# Replacing residues in an antibody against ribosomal protein uS15

One arginine, projecting from a helix of small ribosomal subunit protein uS15 from Methylacidiphilum infernorum, met both chains of the starting antibody Fv. Every structure and binding change described here came from a model's prediction of the interface, not from measurement.

Target sequence: MEVETDKKKLIESFRLHEKDTGSAVVQVALLTQKIKRLTAHLQNNRKDHSSRRGLLRMVNRRRKLLEYLNRTEPEKYREMLSRLSLRK

Starting antibody: VH: QITLKESGPTLVKPTQTLTLTCSFSGFSLSDPEISVGWIRQPPGKALEWLALIASNDEKLHTTSLKTRLTISKDTSKNQVVLTMTNMDPVDTATYYCARLLGVVLGEEGEIDIWGQGTTVTVSS VL: ELVLTQPPSVSAAPGQKVTISCSGSSSDFAEYLVSWYQQLPGTAPKLLIYDNNKRPSGIPDRFSGSKSGTSATLGITGLQTGDEADYYCGTWDVIAQQYVFGGGTELTVL

This is the structural model for those sequences.
């Protein structure tokens, strides 16, 4: 399956709930996909320091968004953790 | 009120497989923010993290011991089990079960509750 | 893989202040969240500081944490003889996907 097709499916799943592509929920979902891809890349490209810094900033950004969701919409926060399988 | 307790053999012969059980109470592994893991400490030496298992059954292992470690959970018994193959005298250590907070890639955080530890000696 | 380096020992008199450093081997360390653990003699480790500078409930405010660039620091003021322990920094290595501890620092209160 193409990465672009997976991204569209992910965005549309969250849009039906939020009706907003820029919402915290959509941003967490998009960051999670980028983090997964970049983590896999770095397992075999550990000297790519620009990508390492980028990965860490995305992880920190996602953490801030998740903390916001936990504070403001705790039920959606729990659902999102389940739906995204955020480990790995 | 949150407790973790390690159990298993205290003496193991070289080449044998070690199986340690962590029995815990006061929390649930169904909580997506919680992982249970294992840390060891050889006598007089530093702490070394070994493995964790998350509520969604994701498992992570320290790179240097990955091929020797297996971690699993038994949700009906509130237990986590660590298996370590091909034991050697250098593996003599105190083994701790512990709770980790953090559920997402790159968000494993602190080890907030530790068991008392169980000492395992590897000797013929 | 990220390596965390701590001084092997520090000492100070009761009532004094001490700091314990934790240096990361990679510039990536600047983006990590550091925890500190106290291990009293013969006991399991105990969480002192998480998220660089936060104290869990029950930890007195004379324990503090900070982080600047490639170094994290544990500060202890008003030293007591009961603070004699080993102190470890730790963090989650996002790149290697494993938890990493420093080598530990033995605090002696003279």
């Amino acid at each position: 399956m193409e990465v672009e097709t997976d991204k569209k499916k992910l965005i549309e799943s969250f849009r039906l709930h939020e009706k907003d592509t820029g919402s915290a929920v959509v941003q967490v979902a998009l960051l999670t996909q980028k983090i997964k891809r970049l983590t896999a890349h770095l397992q075999n490209n550990r000297k790519d320091h620009s990508s390492r810094r980028g990965l860490l900033r995305m992880v920190n950004r996602r953490r801030k968004l998740l903390e916001y969701l936990n504070r403001t919409e705790p039920e959606k926060y729990r659902e999102m953790l389940s739906r995204l399988s955020l480990r790995k | 009120q949150i407790t973790l307790k390690e159990s298993g053999p205290t003496l193991v012969k070289p080449t044998q497989t070690l199986t340690l059980t962590c029995s815990f109470s006061g929390f649930s592994l169904s909580d997506p923010e919680i992982s249970v893991g294992w840390i060891r400490q050889p006598p007089g030496k530093a702490l070394e993290w070994l493995a964790l298992i998350a509520s969604n059954d994701e498992k992570l292992h320290t790179t240097s011991l990955k091929t020797r470690l297996t971690i699993s959970k038994d949700t009906s018994k509130n237990q986590v089990v660590l298996t370590m193959t091909n034991m050697d005298p250098v593996d003599t250590a105190t083994y701790y079960c512990a709770r980790l907070l953090g559920v997402v890639l790159g968000e494993e955080g602190e080890i907030d509750i530790w068991g008392q530890g169980t000492t395992v000696t590897v000797s013929s | 893989e990220l390596v965390l380096t701590q001084p092997p020992s520090v000492s100070a008199a009761p009532g004094q202040k001490v700091t314990i450093s934790c240096s990361g081997s990679s510039s990536d360390f600047a983006e990590y969240l550091v925890s500190w653990y106290q291990q009293l003699p013969g006991t399991a480790p105990k969480l002192l500081i998480y998220d660089n500078n936060k104290r869990p409930s029950g930890i007195p405010d004379r324990f503090s944490g900070s982080k600047s660039g490639t170094s994290a620091t544990l500060g202890i003021t008003g030293l007591q003889t009961g603070d004699e322990a080993d102190y470890y920094c730790g963090t989650w290595d996002v790149i290697a996907q494993q938890y990493v501890f420093g080598g530990g620092t033995e605090l002696t209160v003279l």

Numbering runs sequentially along each chain. Antibody residues are labelled heavy or light, and all others belong to the target.

That arginine, Arg63, formed a salt bridge with heavy Glu107 and lay against light Leu33. Light CDR-L1 and CDR-L3 gathered around Leu56, while heavy CDR-H1 reached Tyr77, Arg78 and Leu81. Each mutant was built on, and compared with, the best design so far, called the working design.

## Heavy p.Gly102Arg / light p.Glu31Asp

Heavy Gly102 in CDR-H3 grazed Arg87. Light Glu31 in CDR-L1 touched Leu56, paired with Arg57 and hydrogen-bonded through its backbone to Asn60.

Predicted affinity following these replacements turned out about unchanged, and neither was kept. Heavy Arg102 lay against Arg87 despite their like charges, while the shorter light Asp31 lost the salt bridge. Added packing, including light Gln97 against Thr39, may have offset these costs.

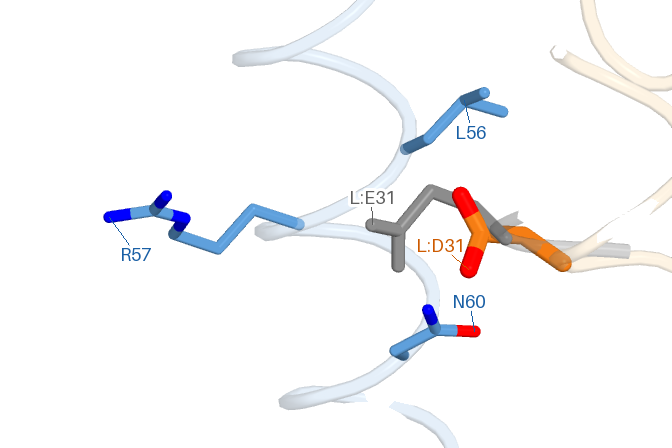
Light p.Glu31Asp, with the old side chain gray, the new one orange, and target Leu56, Arg57 and Asn60 blue. Dashes in these pictures mark polar contacts in a single prediction; the text counts only contacts that most of the models share.

## Heavy p.Ser35Asp / light p.Asp28Tyr

Heavy Ser35 in CDR-H1 just reached Arg87. Light Asp28 in CDR-L1 touched Leu56 and formed a salt bridge with Arg52.

When it came to this pair, modelled binding got worse. Heavy Asp35 gained a salt bridge with Arg87, but light Tyr28, although still against Arg52 and Leu56, had no charge to offer. Losing that pairing, along with contacts from light Glu31 and light Leu33, probably outweighed the gain.

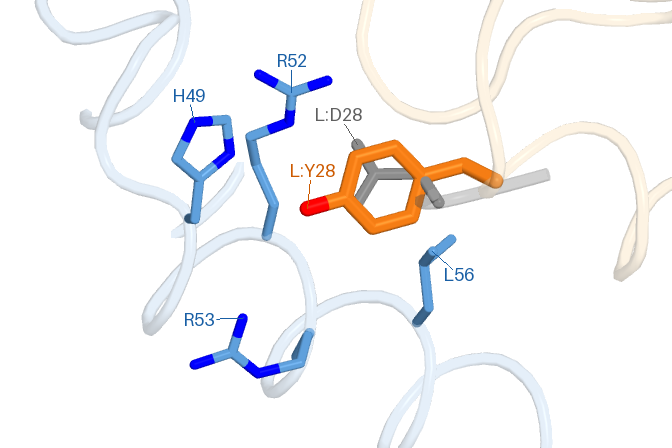
Light p.Asp28Tyr with target His49, Arg52, Arg53 and Leu56.

## Heavy p.Asn56Ile / heavy p.Val103Asp

Heavy Asn56 in CDR-H2 brushed Ser85 and Arg87, and heavy Val103 in CDR-H3 skimmed Leu81, Leu86 and Arg87.

For this mutant, predicted binding was lower. Heavy Ile56 remained peripheral, heavy Asp103 paired with Arg62 beside Leu66, and heavy Val104 left Leu86. A carboxylate sheds water reluctantly, so placing one against leucine may have cost more than its salt bridge returned.

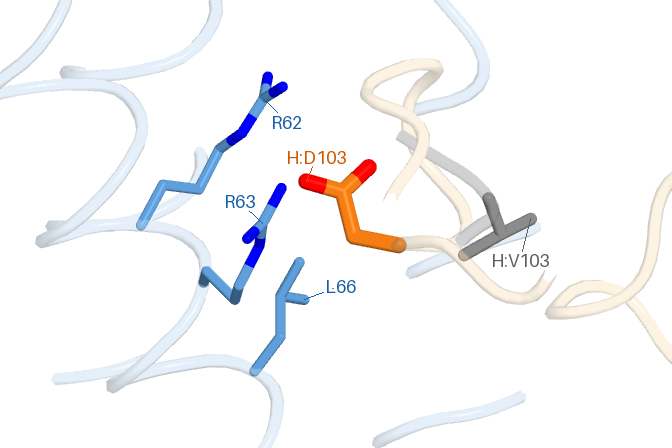
Heavy p.Val103Asp with target Arg62, Arg63 and Leu66, the old antibody overlaid on the new pose.

## Heavy p.Ser35Gln / heavy p.Val103Trp

Both replacements enlarged residues that only grazed the target near Arg87.

Checked in silico, the pair looked like a downgrade. The model could not place the antibody reliably, leaving no contacts to explain the result. Crowding by glutamine or the bulky indole ring was one possibility.

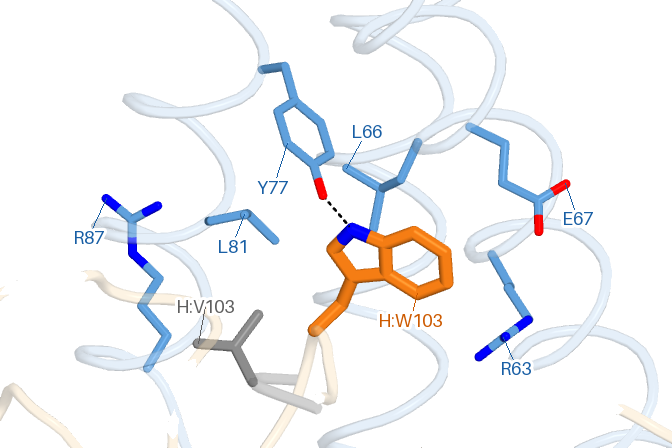
Heavy p.Val103Trp with target Arg63, Leu66, Glu67, Tyr77, Leu81 and Arg87.

## Heavy p.Ser35Asn / light p.Tyr32Lys

Heavy Ser35 bordered Arg87, and light Tyr32 in CDR-L1 rested on Leu56.

The computed binding call was a loss. Heavy Asn35 hydrogen-bonded to Arg87 and light Lys32 still reached Leu56, but heavy-chain packing against Tyr77 and Leu86 slipped. Lysine may have been a poor substitute for an aromatic ring on this arginine-rich surface.

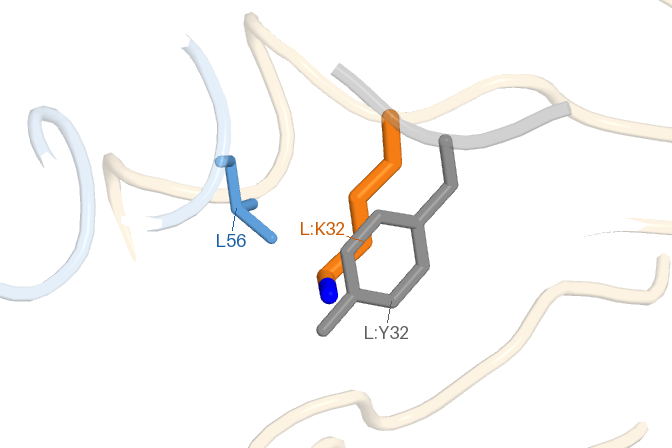
Light p.Tyr32Lys with target Leu56.

## Light p.Asp28Lys / light p.Tyr32Pro

Both original CDR-L1 residues touched Leu56, and light Asp28 also paired with Arg52.

Predicted affinity turned out far lower, with no dependable pose. Lysine could have repelled Arg52 and proline could have distorted the loop, but their effects could not be separated.

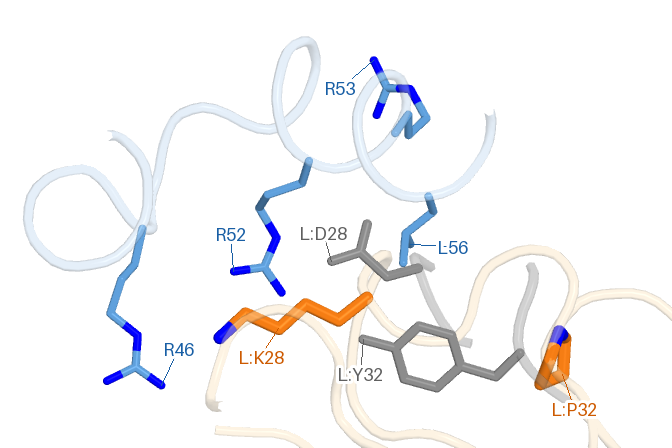
Light p.Asp28Lys / light p.Tyr32Pro overlaid on the earlier pose, with target Arg46, Arg52, Arg53 and Leu56.

## Heavy p.Ser35Ala / heavy p.Asp112Glu

Heavy Ser35 had only its faint contact with Arg87, and heavy Asp112 in CDR-H3 had no regular partner.

With these replacements, modelled binding stayed about where it was, so the starting antibody remained the working design. Neither new residue engaged the target consistently. The serine hydroxyl appeared dispensable, whereas every larger residue tried there had accompanied a loss.

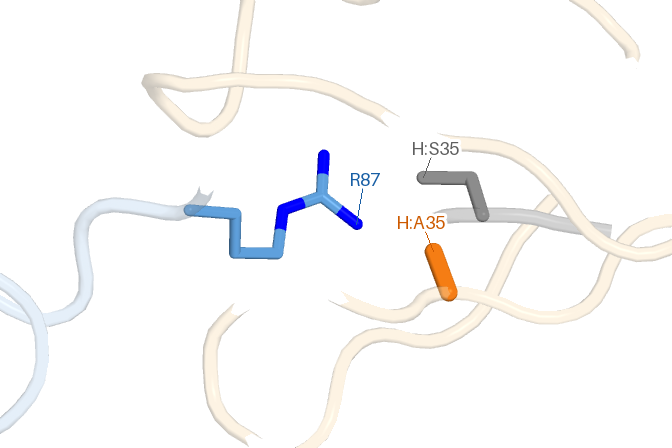
Heavy p.Ser35Ala with target Arg87.

## Heavy p.Gly106Ile / light p.Gln98Glu

Neither heavy Gly106 in CDR-H3 nor light Gln98 in CDR-L3 had a lasting target contact.

For this pair, predicted binding was higher, and both replacements entered the working design. The pose shifted: heavy Ile106 lay against Leu66 and made a backbone hydrogen bond to Arg62, while heavy Leu105 gained Leu81 and Leu84. This hydrophobic packing plausibly outweighed the lost salt bridge between heavy Glu107 and Arg62. Light Glu98 found no partner, though its charge may have suited the basic target.

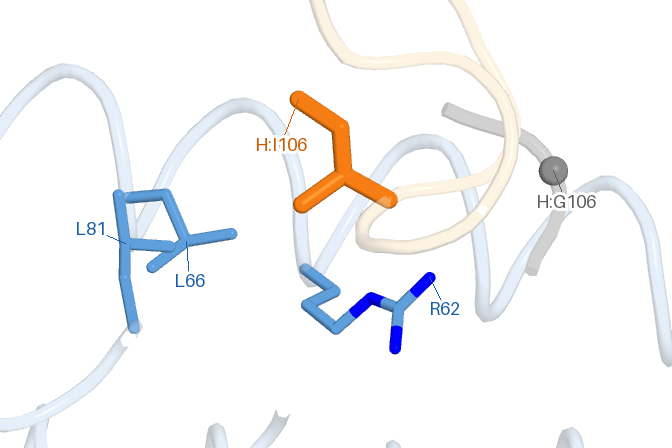
Heavy p.Gly106Ile with target Arg62, Leu66 and Leu81, the old antibody overlaid on the new pose.

## Heavy p.Glu108Asp / light p.Ile95Trp

Heavy Glu108 in CDR-H3 now formed a salt bridge with Arg63. Light Ile95 in CDR-L3 nestled against Arg52 and Leu56, its backbone hydrogen-bonded to Gln43.

Checked in silico, this mutant looked like a severe downgrade, and its placement was uncertain. Aspartate may have fallen short of Arg63, or tryptophan may have overfilled the isoleucine's space.

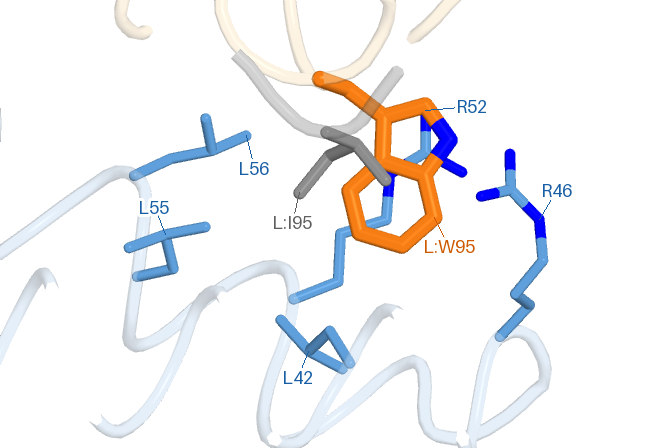
Light p.Ile95Trp with target Leu42, Arg46, Arg52, Leu55 and Leu56.

## Light p.Leu33Asp / light p.Ile95Glu

Light Leu33 in CDR-L1 leaned on Arg63, and light Ile95 on Arg52 and Leu56.

The computed binding call was a large loss, without a trustworthy pose. Acids can seem natural partners for arginine, but its side chain also has a hydrocarbon stem. Removing two nonpolar residues probably sacrificed packing that charge could not replace.

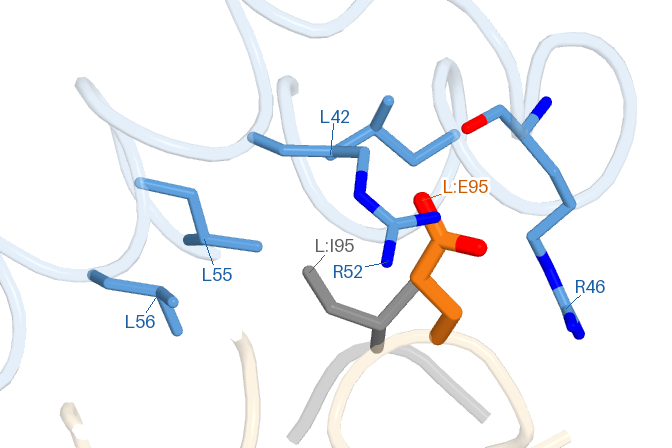
Light p.Ile95Glu overlaid on the earlier pose, with target Leu42, Arg46, Arg52, Leu55 and Leu56.

## Heavy p.Asp31Tyr / heavy p.Ile106His

Heavy Asp31 in CDR-H1 held a salt bridge with Arg78, while heavy Ile106 contacted Arg62 and Leu66.

Expected affinity following these replacements turned out lower. Heavy Tyr31 lost hold of the target, and heavy His106 lay against Lys36 and Thr39 instead. The missing charge pair, the departure from Leu66, or both could have been responsible.

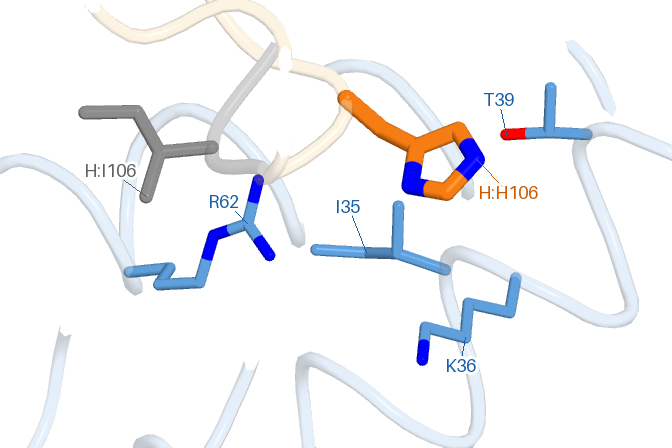
Heavy p.Ile106His with target Ile35, Lys36, Thr39 and Arg62, the old antibody overlaid on the new pose.

## Heavy p.Leu60Tyr / heavy p.Glu108Gln

Heavy Leu60 in CDR-H2 had no consistent contact, whereas heavy Glu108 lay along Arg63 and paired with its charge.

When it came to this mutant, modelled binding got better, and both replacements were kept. Heavy Gln108 hydrogen-bonded to Arg63 and added packing against Val59, while the backbone of heavy Leu105 bonded to Arg62. An amide preserves glutamate's reach and is easier to bury, which may have helped. Heavy Tyr60 remained unengaged, although an indirect contribution was possible.

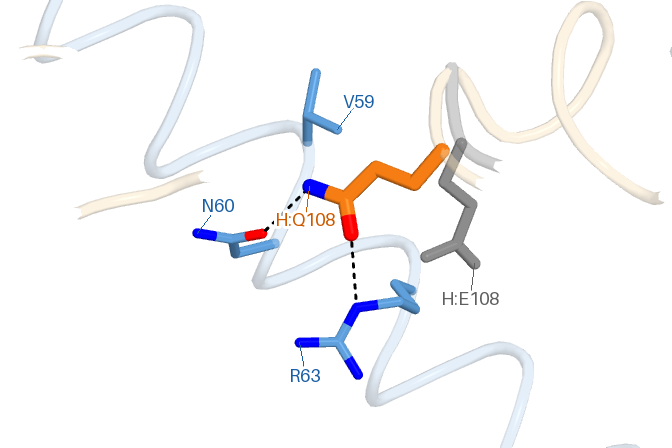
Heavy p.Glu108Gln with target Val59, Asn60 and Arg63.

## Light p.Glu31Ser / light p.Ile95Asp

Light Glu31 touched Leu56 and hydrogen-bonded to Asn60, and light Ile95 still covered Arg52 and Leu56.

For these replacements, predicted binding was far lower, and no reliable arrangement emerged. Two short polar side chains probably left Leu56 poorly covered.

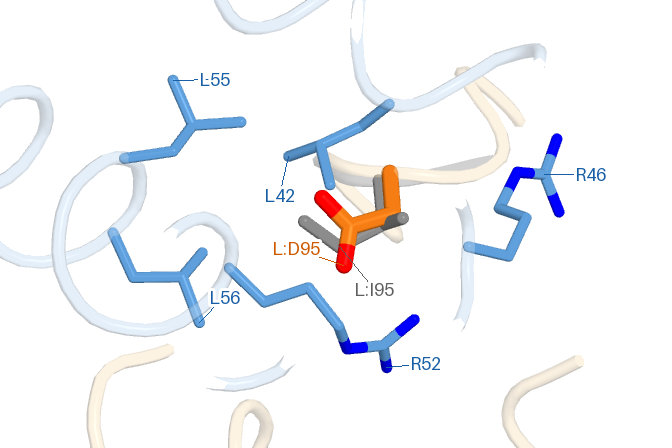
Light p.Ile95Asp overlaid on the earlier pose, with target Leu42, Arg46, Arg52, Leu55 and Leu56.

## Heavy p.Gly102Arg / heavy p.Glu110Phe

Neither of these CDR-H3 positions regularly touched the target in the working design.

Checked in silico, the pair looked like a wash and was not retained. Both new side chains also lacked stable partners, which likely explained the indifference. Light Asp51 moved away from the similarly charged Glu67 without evident benefit.

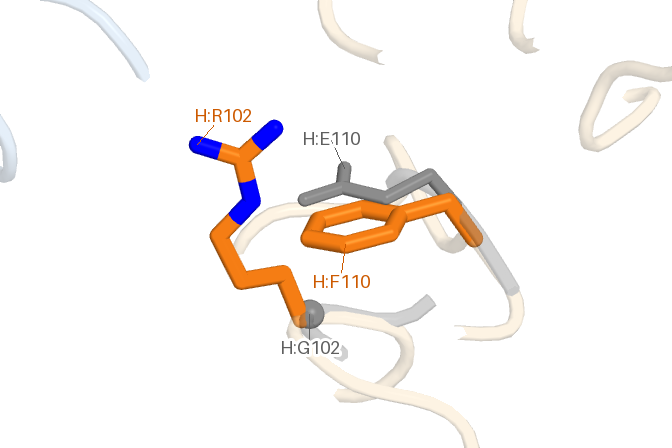
Heavy p.Gly102Arg / heavy p.Glu110Phe, with no target residue near enough to draw.

## Heavy p.Ile106Gln / light p.Ile95Glu

Heavy Ile106 by now rested on Arg63, while light Ile95 retained Gln43, Arg52 and Leu56.

The computed binding call was a steep loss, and the model settled on no convincing pose. Making both isoleucines polar presumably weakened nonpolar packing on both chains at once.

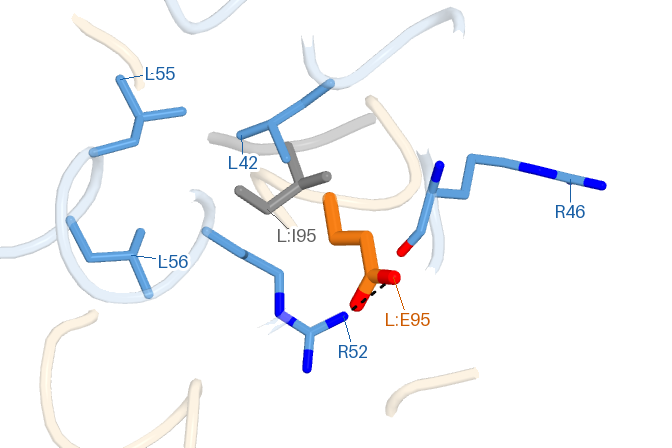
Light p.Ile95Glu with target Leu42, Arg46, Arg52, Leu55 and Leu56.

## Heavy p.Asn56Gly / heavy p.Gly102Arg

Heavy Asn56 now lay against Ser85 and hydrogen-bonded to its backbone. Heavy Gly102 had no regular partner.

Predicted affinity turned out higher, and both replacements were carried forward. Heavy Gly56 only brushed Ser85 and Leu86, but heavy Glu58 and heavy Val104 closed on Ser85, the former adding a hydrogen bond. Heavy Gln108 lost its hydrogen bond to Arg63. Glycine may have made room around Ser85. Heavy Arg102 made no lasting contact and had appeared in two neutral mutants, but neither replacement was tested alone.

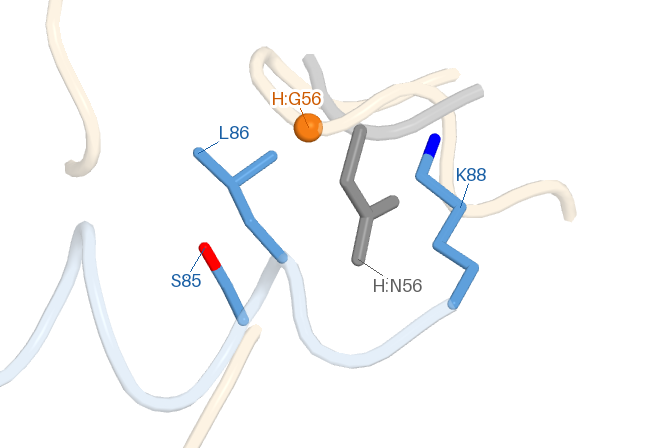
Heavy p.Asn56Gly with target Ser85, Leu86 and Lys88.

## The final design and its lessons

That mutant was the best overall, with predicted binding far better than at the start. It carried heavy p.Asn56Gly / p.Leu60Tyr / p.Gly102Arg / p.Gly106Ile / p.Glu108Gln and light p.Gln98Glu.

Final antibody: VH: QITLKESGPTLVKPTQTLTLTCSFSGFSLSDPEISVGWIRQPPGKALEWLALIASGDEKYHTTSLKTRLTISKDTSKNQVVLTMTNMDPVDTATYYCARLLRVVLIEQGEIDIWGQGTTVTVSS VL: ELVLTQPPSVSAAPGQKVTISCSGSSSDFAEYLVSWYQQLPGTAPKLLIYDNNKRPSGIPDRFSGSKSGTSATLGITGLQTGDEADYYCGTWDVIAQEYVFGGGTELTVL

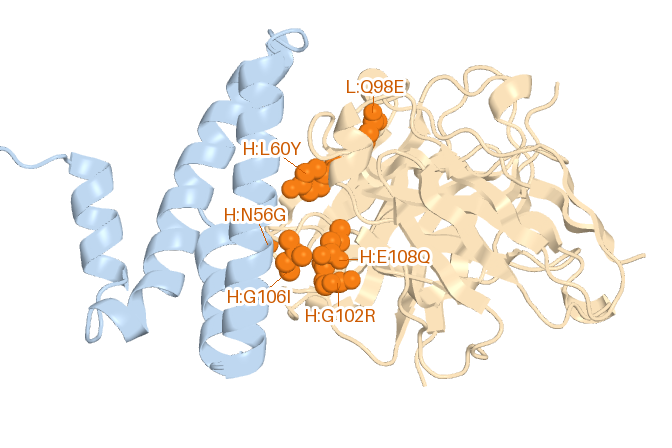
The final complex, with the target pale blue, the antibody pale orange and side chains differing from the start as orange spheres.

The predictions favored nonpolar packing bordered by well-placed acids. In CDR-H3, this meant aliphatic residues at heavy 105 and 106 against Arg62, Arg63, Leu81 and Leu84, with a neutral amide at heavy 108 beside Arg63. Light Tyr32, light Val94 and light Ile95 covered Leu56, and light Leu33 met Arg63. Acids suited heavy 31 and 33 opposite Arg78, heavy 107 opposite Arg62 and light 28 opposite Arg52. Light Glu31 supplied a hydrogen bond to Asn60, as did heavy Glu58 to Ser85 with glycine at heavy 56.

The predictions disfavored enlarging heavy Ser35, putting lysine in CDR-L1 and making heavy Ile106 polar. Above all, every mutant with an acid or tryptophan at light 95 fared far worse. Because replacements came in pairs, these remained inferences, but they suggested that even on this arginine-rich target, a new salt bridge was not worth the loss of established packing.